# Substitutions in a minibinder against an ASCH domain-containing protein

The target was an ASCH domain-containing protein from Alphaproteobacteria.

Target sequence: MSLNHKTILISIHSVYSDLIFNKKKTVELRRKFDPALTGSRLMIYSTLPTGAIIGHARIRAVHALPIREIWEKFSEIALINESDFWEYYSGLEQGFAIEIIDPLRFHVPITLNEMRSKYKINPPQSYMFLRGINSELLQYEQR

Starting binder sequence: DEFAEYLDMTYDDFLLKLAGRFKSLEEFKRWFEANKDNPRLRAVLRKAARQFGGISLKRIIANMMKFMAKYFRENQ

This is the structural model for those sequences.
Amino acid sequence: MSLNHKTILISIHSVYSDLIFNKKKTVELRRKFDPALTGSRLMIYSTLPTGAIIGHARIRAVHALPIREIWEKFSEIALINESDFWEYYSGLEQGFAIEIIDPLRFHVPITLNEMRSKYKINPPQSYMFLRGINSELLQYEQR
Amino acid sequence: DEFAEYLDMTYDDFLLKLAGRFKSLEEFKRWFEANKDNPRLRAVLRKAARQFGGISLKRIIANMMKFMAKYFRENQ
């Protein structure tokens, strides 16, 4: 099987992105997501006040499930309190749980200013594909 | 109007644009108190909460307050 070459830039709230890179949170919850992105590489933009791409990870699996099943199976490893969970999924019958593995924090984050000036990219509302035009960003590594 | 523009922005662009309207944290806080029950502002904040995983409206507001405090501290 060929390697998955898809890389996604995803915006994650700074509290949750810190928990992911400290290896305490292994599931990200979304109202909308594409299960076909299983196996994709993630570059993670941590929202303001952080305002930077702080590292990368991979998607182990994307689960499209009834909201109650997401709570039962994933709430502890998503590190979300119950009232936030039910408010977040209010009005939906199905949601998405994204299992995240292999988090690796950059030594030096890519700031929002650098994203715009050097890499010519803006953080997405939720996520976006990174393509060959973003090759310098896709190859970013920091000691 | 300004809230329609905010609704089409990412949350971080909204925060940066909103912060740029004010000269101080105190000025922002007065504006927020006058607008906190404005359904147009609440729609912007609720849309932002729905873009992130597992974030409530209350937490998005708290994050906005945290960002504004940092923004005005660093620009004073």

All structures and binding outcomes described here were computed, and none was tested by experiment.

## D12G and N63Y

For D12G with N63Y, the predicted effect on binding was strongly unfavorable, and the starting design was kept. Binder Asp12, in helix 2, had hydrogen-bonded to target Tyr45 and the Leu48 backbone while packing against both residues and Thr47. Binder Asn63, in helix 5, had bonded to target His13 and the same backbone. The variant could not be placed reliably, so the cause was uncertain: glycine removes a polar anchor, and tyrosine adds considerable bulk.

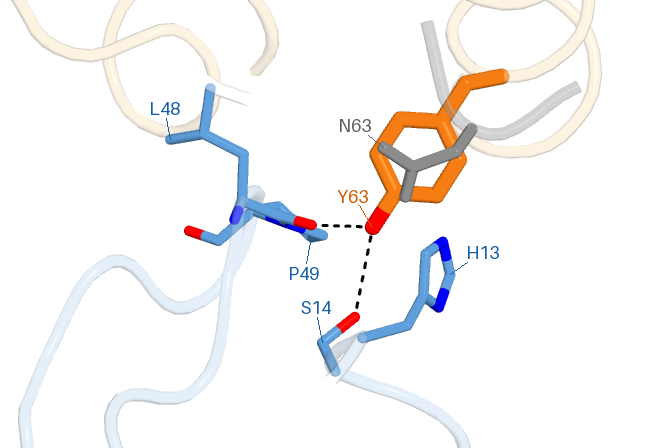
N63Y near target His13, Ser14, Leu48 and Pro49, with the old side chain gray, the new one orange and target residues blue. Here and below, any dashes link polar atoms that lie close in one sampled model; the text follows the consensus of the predictions, so the two can differ.

## Q51D and F52L

The computed binding call for Q51D with F52L was a gain, and both substitutions were carried forward. In binder helix 4, Asp51 retained the packing against target Gln125 and added backbone hydrogen bonds to Arg30 and Ser126. Binder Leu52 kept phenylalanine's contacts with target Ser11 and Thr47, gave up His13, and bonded through its backbone to Arg30 instead of Tyr88. The binder's Arg50 backbone took up target Tyr88. The smaller side chains may have let the main chain settle more favorably.

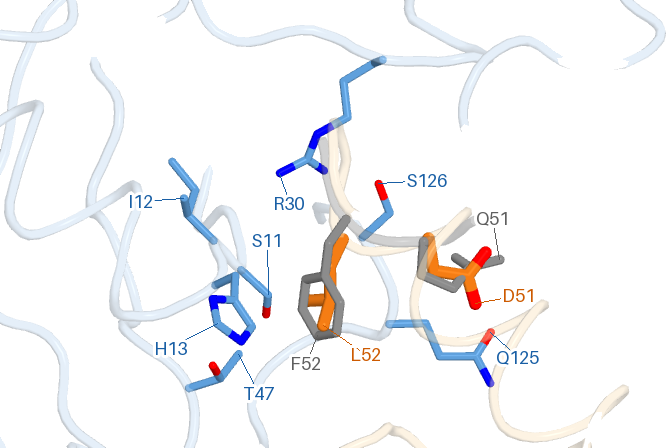
Q51D and F52L near target Ser11, His13, Arg30, Thr47, Gln125 and Ser126.

## L15N and L52P

L15N with L52P was predicted to weaken the interaction, and neither was retained. Binder Leu15, in helix 2, had packed against target Leu48, which asparagine only grazed, and the neighboring binder Leu16 lost that contact too. Binder Pro52 added contacts with target Ile12 and His13, but the bond from binder Arg50 to target Tyr88 disappeared. Poorer nonpolar cover for Leu48, or a proline straining helix 4, could have been responsible.

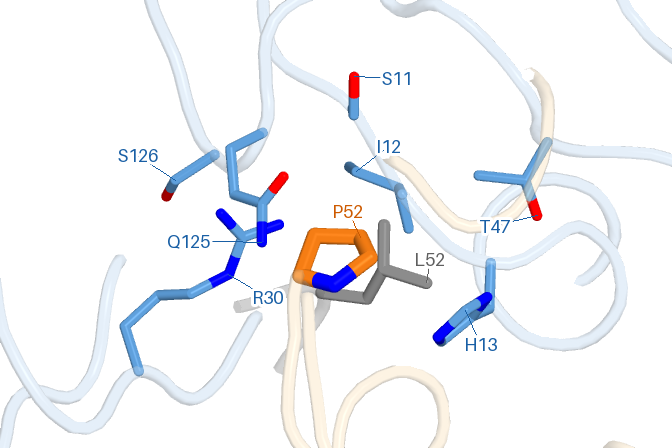
L52P near target Ser11, Ile12, His13, Arg30 and Thr47.

## I60M and M65K

The modelled effect of I60M with M65K on binding was favorable, and this variant became the best design so far. Both positions lay in binder helix 5. Residue 60 only brushed target His13 before and after, and residue 65 had no persistent target contact in either form. The contacts did not explain the gain.

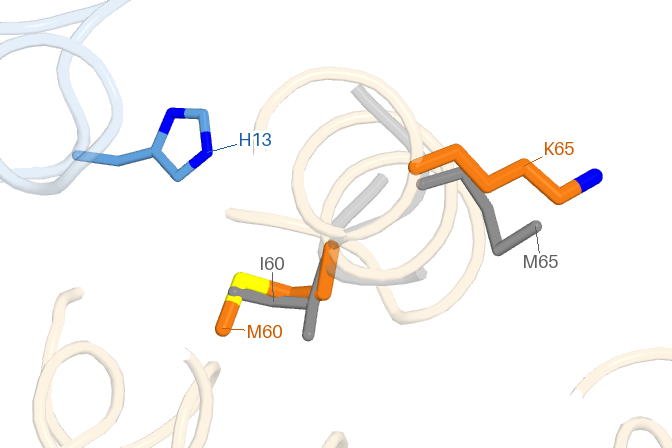
I60M and M65K, with target His13.

## D51R and G53F

The binding call for D51R with G53F was a large predicted loss, and the pair was discarded. Binder Asp51 had bonded through its backbone to target Arg30 and Ser126, while the loop residue Gly53 lay in light contact with target Tyr16, Glu28, Leu29, Arg30 and Tyr88. No dependable binding pose emerged. A phenyl ring may not have fitted these close surroundings, and arginine may have been repelled by target Arg30.

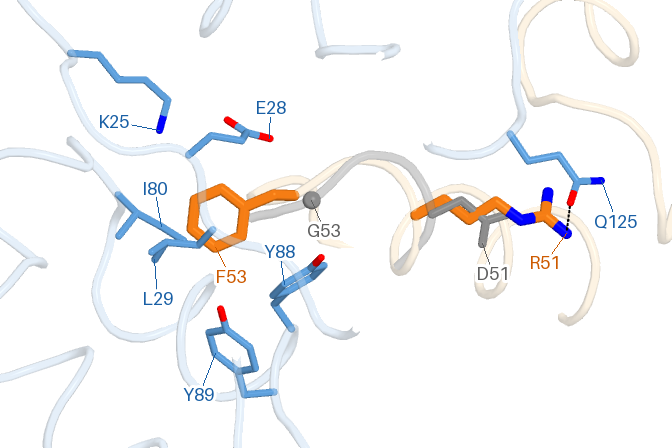
D51R and G53F near target Glu28, Leu29, Tyr88 and Gln125.

## G53I and L57H

G53I with L57H was expected to weaken the interaction greatly and was not kept. Binder Ile53 packed against target Tyr16, Glu28 and Leu29, but backbone bonds from binder Arg50 to target Tyr88 and from binder Asp51 to target Arg30 were lost. In binder helix 5, His57 lacked leucine's backbone bond to target Glu87. As with phenylalanine, a side chain at position 53 may have displaced the surrounding main chain.

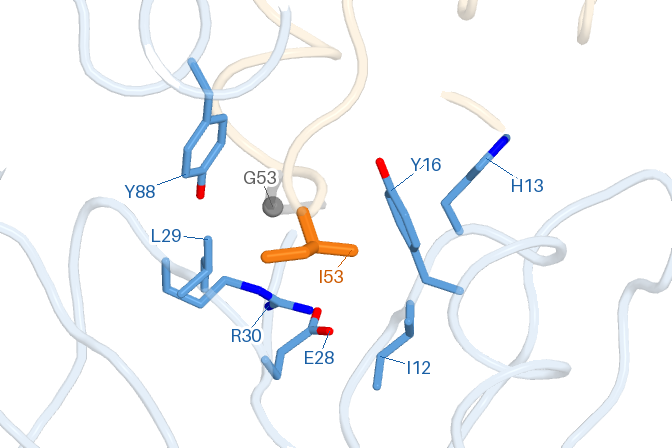
G53I near target Tyr16, Glu28, Leu29, Arg30 and Tyr88.

## D12Y and R50D

For D12Y with R50D, the computed effect on binding was strongly unfavorable, and both were dropped. Tyrosine replaced the compact binder aspartate that had bonded to target Tyr45 and the Leu48 backbone. Binder Arg50 had packed against target Arg31 despite their like charges, so an acid there might have seemed complementary. The variant had no reliable pose, however, and the two effects could not be separated.

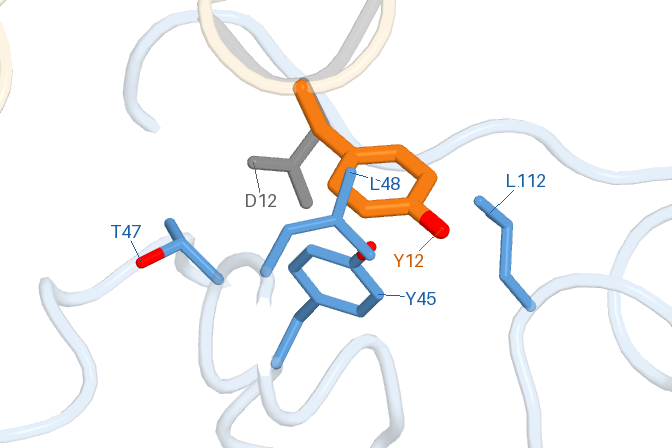
D12Y laid onto the earlier design's pose, near target Tyr45, Thr47, Leu48 and Leu112.

## L15F and L52F

The predicted binding call for L15F with L52F was a loss, so both leucines stayed. Binder Phe15 still packed against target Leu48. The restored binder Phe52 reached target His13, Gln125 and Ser126 but lacked the backbone bond to Arg30, and binder Arg50 lost its contacts with target Arg31 and Tyr88. The larger ring may have gained packing at the expense of the fit of helix 4.

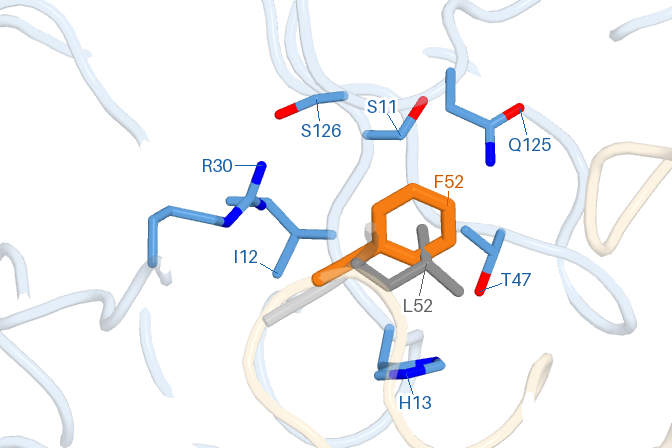
L52F near target Ser11, His13, Arg30, Thr47, Gln125 and Ser126.

## K47Q and R59F

K47Q with R59F weakened the modelled interaction and was set aside. In binder helix 4, Lys47 had only skimmed target Gln125, and glutamine made no lasting contact. In helix 5, binder Arg59 had formed a hydrogen bond with target Tyr16 and a salt bridge with Asp84. Phenylalanine instead packed against target His13 and Val15, which may have been a poor exchange for those polar contacts.

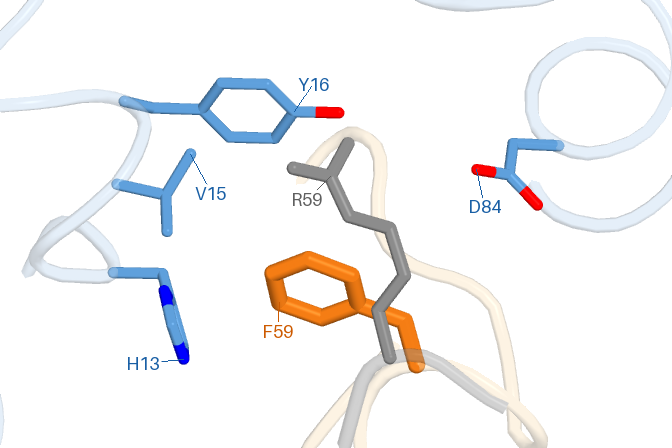
R59F near target His13, Val15, Tyr16 and Asp84.

## D51S and F67P

The predicted effect of D51S with F67P on binding was essentially null, and the best design so far stood. Binder Ser51 preserved the backbone bonds to target Arg30 and Ser126 and the packing against Gln125, suggesting that the negative charge was dispensable. In binder helix 5, Pro67 contacted target Leu48 and Pro49 as phenylalanine had, despite proline's tendency to disrupt helices.

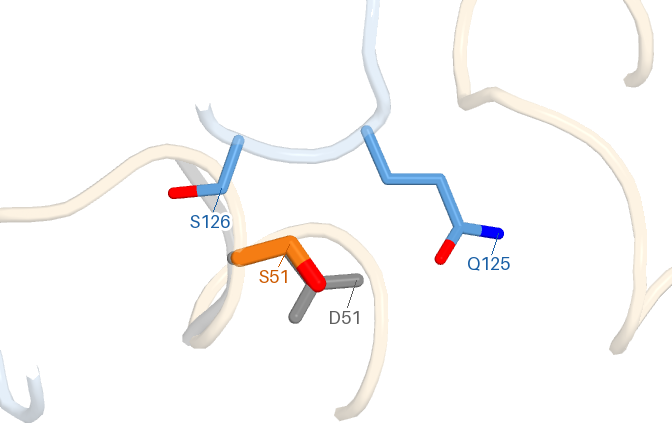
D51S near target Gln125 and Ser126.

## I55P and N63S

The modelled binding call for I55P with N63S was a gain, and both were carried forward. In the binder loop, Pro55 kept isoleucine's packing against target His13 and Tyr16. Binder Ser63 hydrogen-bonded to target His13, whereas asparagine had packed against it and bonded to the Leu48 backbone. Binder Arg59 also gained packing on target His13, although binder residues 51 and 52 lost their backbone bonds to the target. A stiffer loop, a better-fitting small polar residue, or both may have helped.

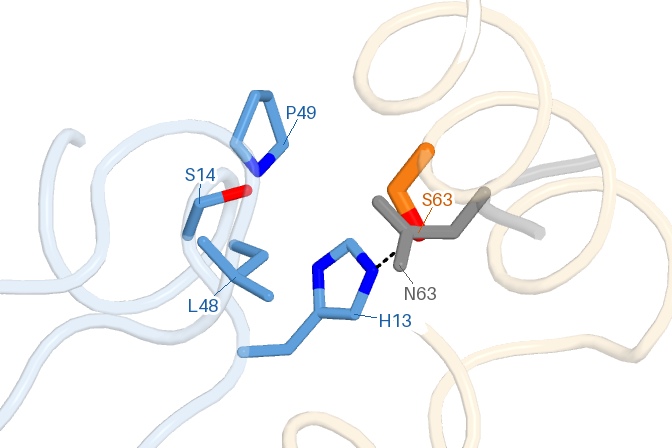
N63S near target His13, Ser14, Leu48 and Pro49.

## P55V and M60I

P55V with M60I was predicted to weaken the interaction, and neither was adopted. Binder Val55 still packed against target His13 and Tyr16, and residue 60 remained marginal to the interface. The backbone bonds of binder residues 51 and 52 returned, but binder Arg46 lost a salt bridge with target Glu87, and binder Arg59 left target Val15. The substituted residues' own contacts offered no explanation, though proline's rigidity may have mattered.

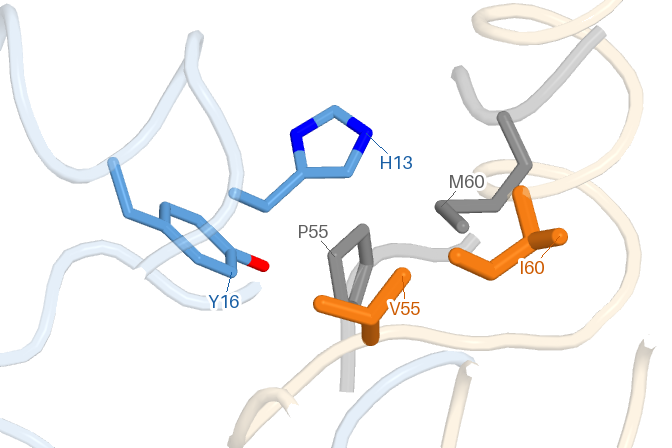
P55V and M60I near target His13 and Tyr16.

## L15F and R59K

For L15F with R59K, the expected effect on binding was unfavorable, and the pair was not retained. Binder Phe15 again maintained contact with target Leu48. Binder Lys59 formed a salt bridge with target Asp84 in place of arginine's packing against His13 and Val15. Positive charge alone thus seemed insufficient, although L15F could also have accounted for the loss.

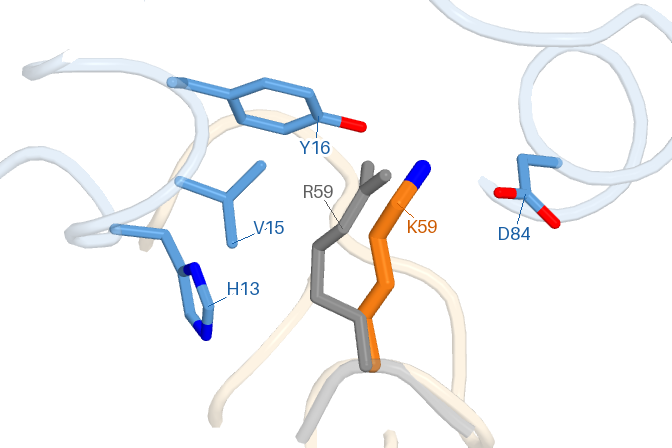
R59K near target His13, Val15, Tyr16 and Asp84.

## Y11F and P55T

The computed binding call for Y11F with P55T was a loss, leaving the best design so far unchanged. In binder helix 2, Tyr11 had lightly touched target Thr47 and Leu48, whereas phenylalanine had no stable contact. Binder Thr55 only grazed target His13 and Tyr16, and binder Arg59 again lost target Val15. The more polar, less constrained threonine probably suited these aromatic rings less well than proline.

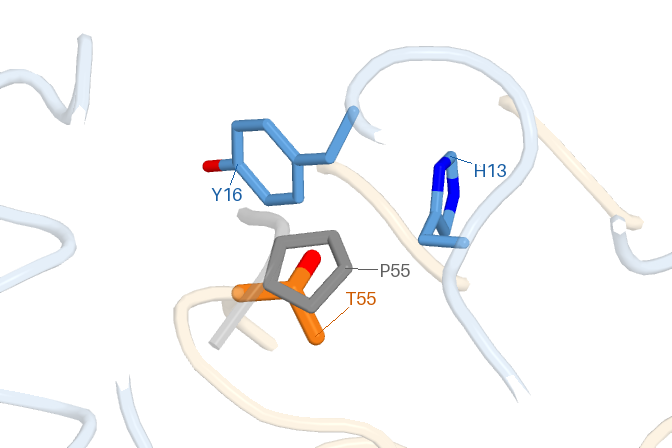
P55T near target His13 and Tyr16.

## D12Y and R50E

D12Y with R50E was computed to weaken the interaction severely and was discarded. No trustworthy pose was obtained. Glutamate removed the binder arginine that had packed against target Arg31, and tyrosine again displaced the aspartate anchored at target Tyr45 and Leu48. Every replacement of binder Asp12 had accompanied a large predicted loss, which suggested a need for its size and hydrogen bonding, although it was never changed alone.

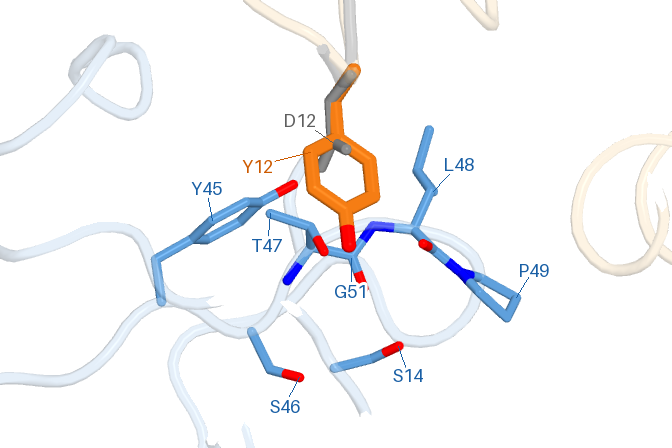
D12Y laid onto the earlier design's pose, near target Tyr45, Ser46, Thr47, Leu48 and Pro49.

## R59M and S63W

The modelled effect of R59M with S63W on binding was unfavorable, and both were dropped. Binder Met59 packed against target Asp84 rather than His13 and Val15. Binder Trp63 covered target His13, Val15 and Tyr16 but lacked serine's hydrogen bond. Binder Pro55 also lost target His13, and binder Lys70 lost its bond to the target's Pro49 backbone. The indole may have crowded its neighbors off this surface.

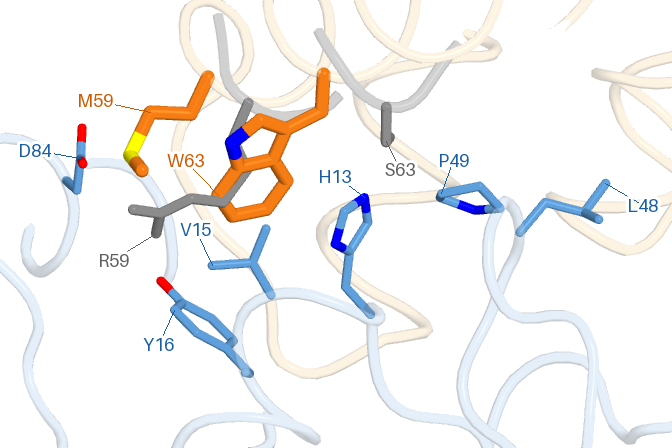
R59M and S63W near target His13, Val15, Tyr16 and Asp84.

## R46A and D51A

The predicted binding call for R46A with D51A was no appreciable change, and the variant was not adopted. In binder helix 4, Ala46 gave up the salt bridge with target Glu87. Binder Ala51 kept the packing against target Gln125 and regained backbone bonds to Arg30 and Ser126. Either neither side chain was essential, or the two effects offset each other.

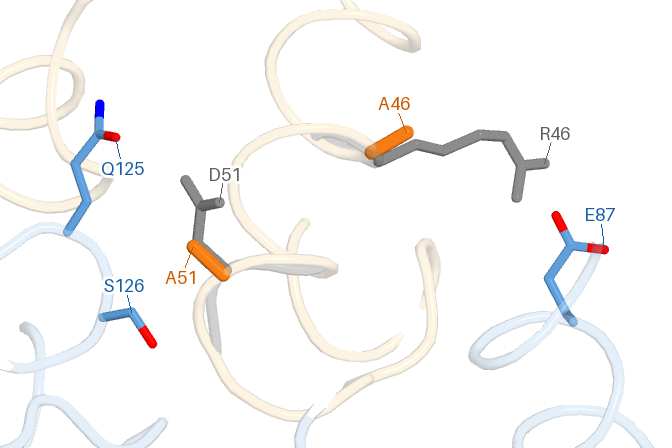
R46A and D51A near target Glu87, Gln125 and Ser126.

## L16I and S56T

L16I with S56T left the predicted interaction about the same and was not carried forward. In binder helix 2, Ile16 packed against target Leu48 as leucine had. In the binder loop, Thr56 made firmer contact with target Asp84 than serine. Binder residues 51 and 54 gained backbone bonds, while binder Arg59 lost target His13 and Val15, so these conservative substitutions appeared to redistribute contacts without net benefit.

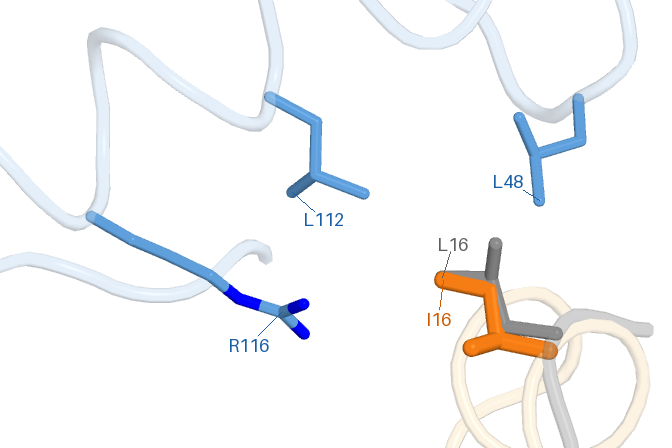
L16I near target Leu48, Leu112 and Arg116.

## Final design and the target's preferences

The best design overall carried Q51D, F52L, I55P, I60M, N63S and M65K. It had a confidently modelled interface and was predicted to bind far better than the starting design.

Final binder sequence: DEFAEYLDMTYDDFLLKLAGRFKSLEEFKRWFEANKDNPRLRAVLRKAARDLGGPSLKRMIASMKKFMAKYFRENQ

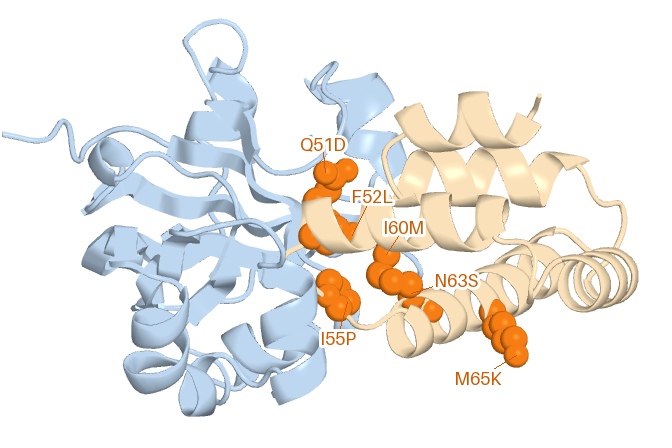
The final complex, with the target pale blue, the binder pale orange and side chains that differ from the start as orange spheres.

Because substitutions came in pairs, the preferences at individual positions remained inferences. Around target Tyr45, Thr47, Leu48 and Pro49, the predictions favored binder Asp12 as a polar anchor, with nonpolar cover from Leu15, Leu16 and Phe67 and a hydrogen bond from Lys70. Isoleucine at binder position 16 and proline at 67 appeared tolerable.

Near target Ser11, Arg30 and Gln125, the predictions favored a small residue at binder position 51 (aspartate, serine or alanine), leucine at 52 and glycine at 53. Binder Arg50 was best retained, despite the like charge of target Arg31. Around target His13, Val15 and Tyr16, the favored binder residues were a rigid Pro55, a long Arg59 and a small, hydrogen-bonding Ser63. Binder Met60 and Lys65 accompanied a predicted gain without any clear role at the interface.

The predictions argued against replacing binder Asp12 or Arg59, placing an acid at 50, or introducing bulk at 53 or aromatic rings at 15, 52 or 63. They favored compact side chains that preserved the overall fit over larger ones that simply touched more of the target.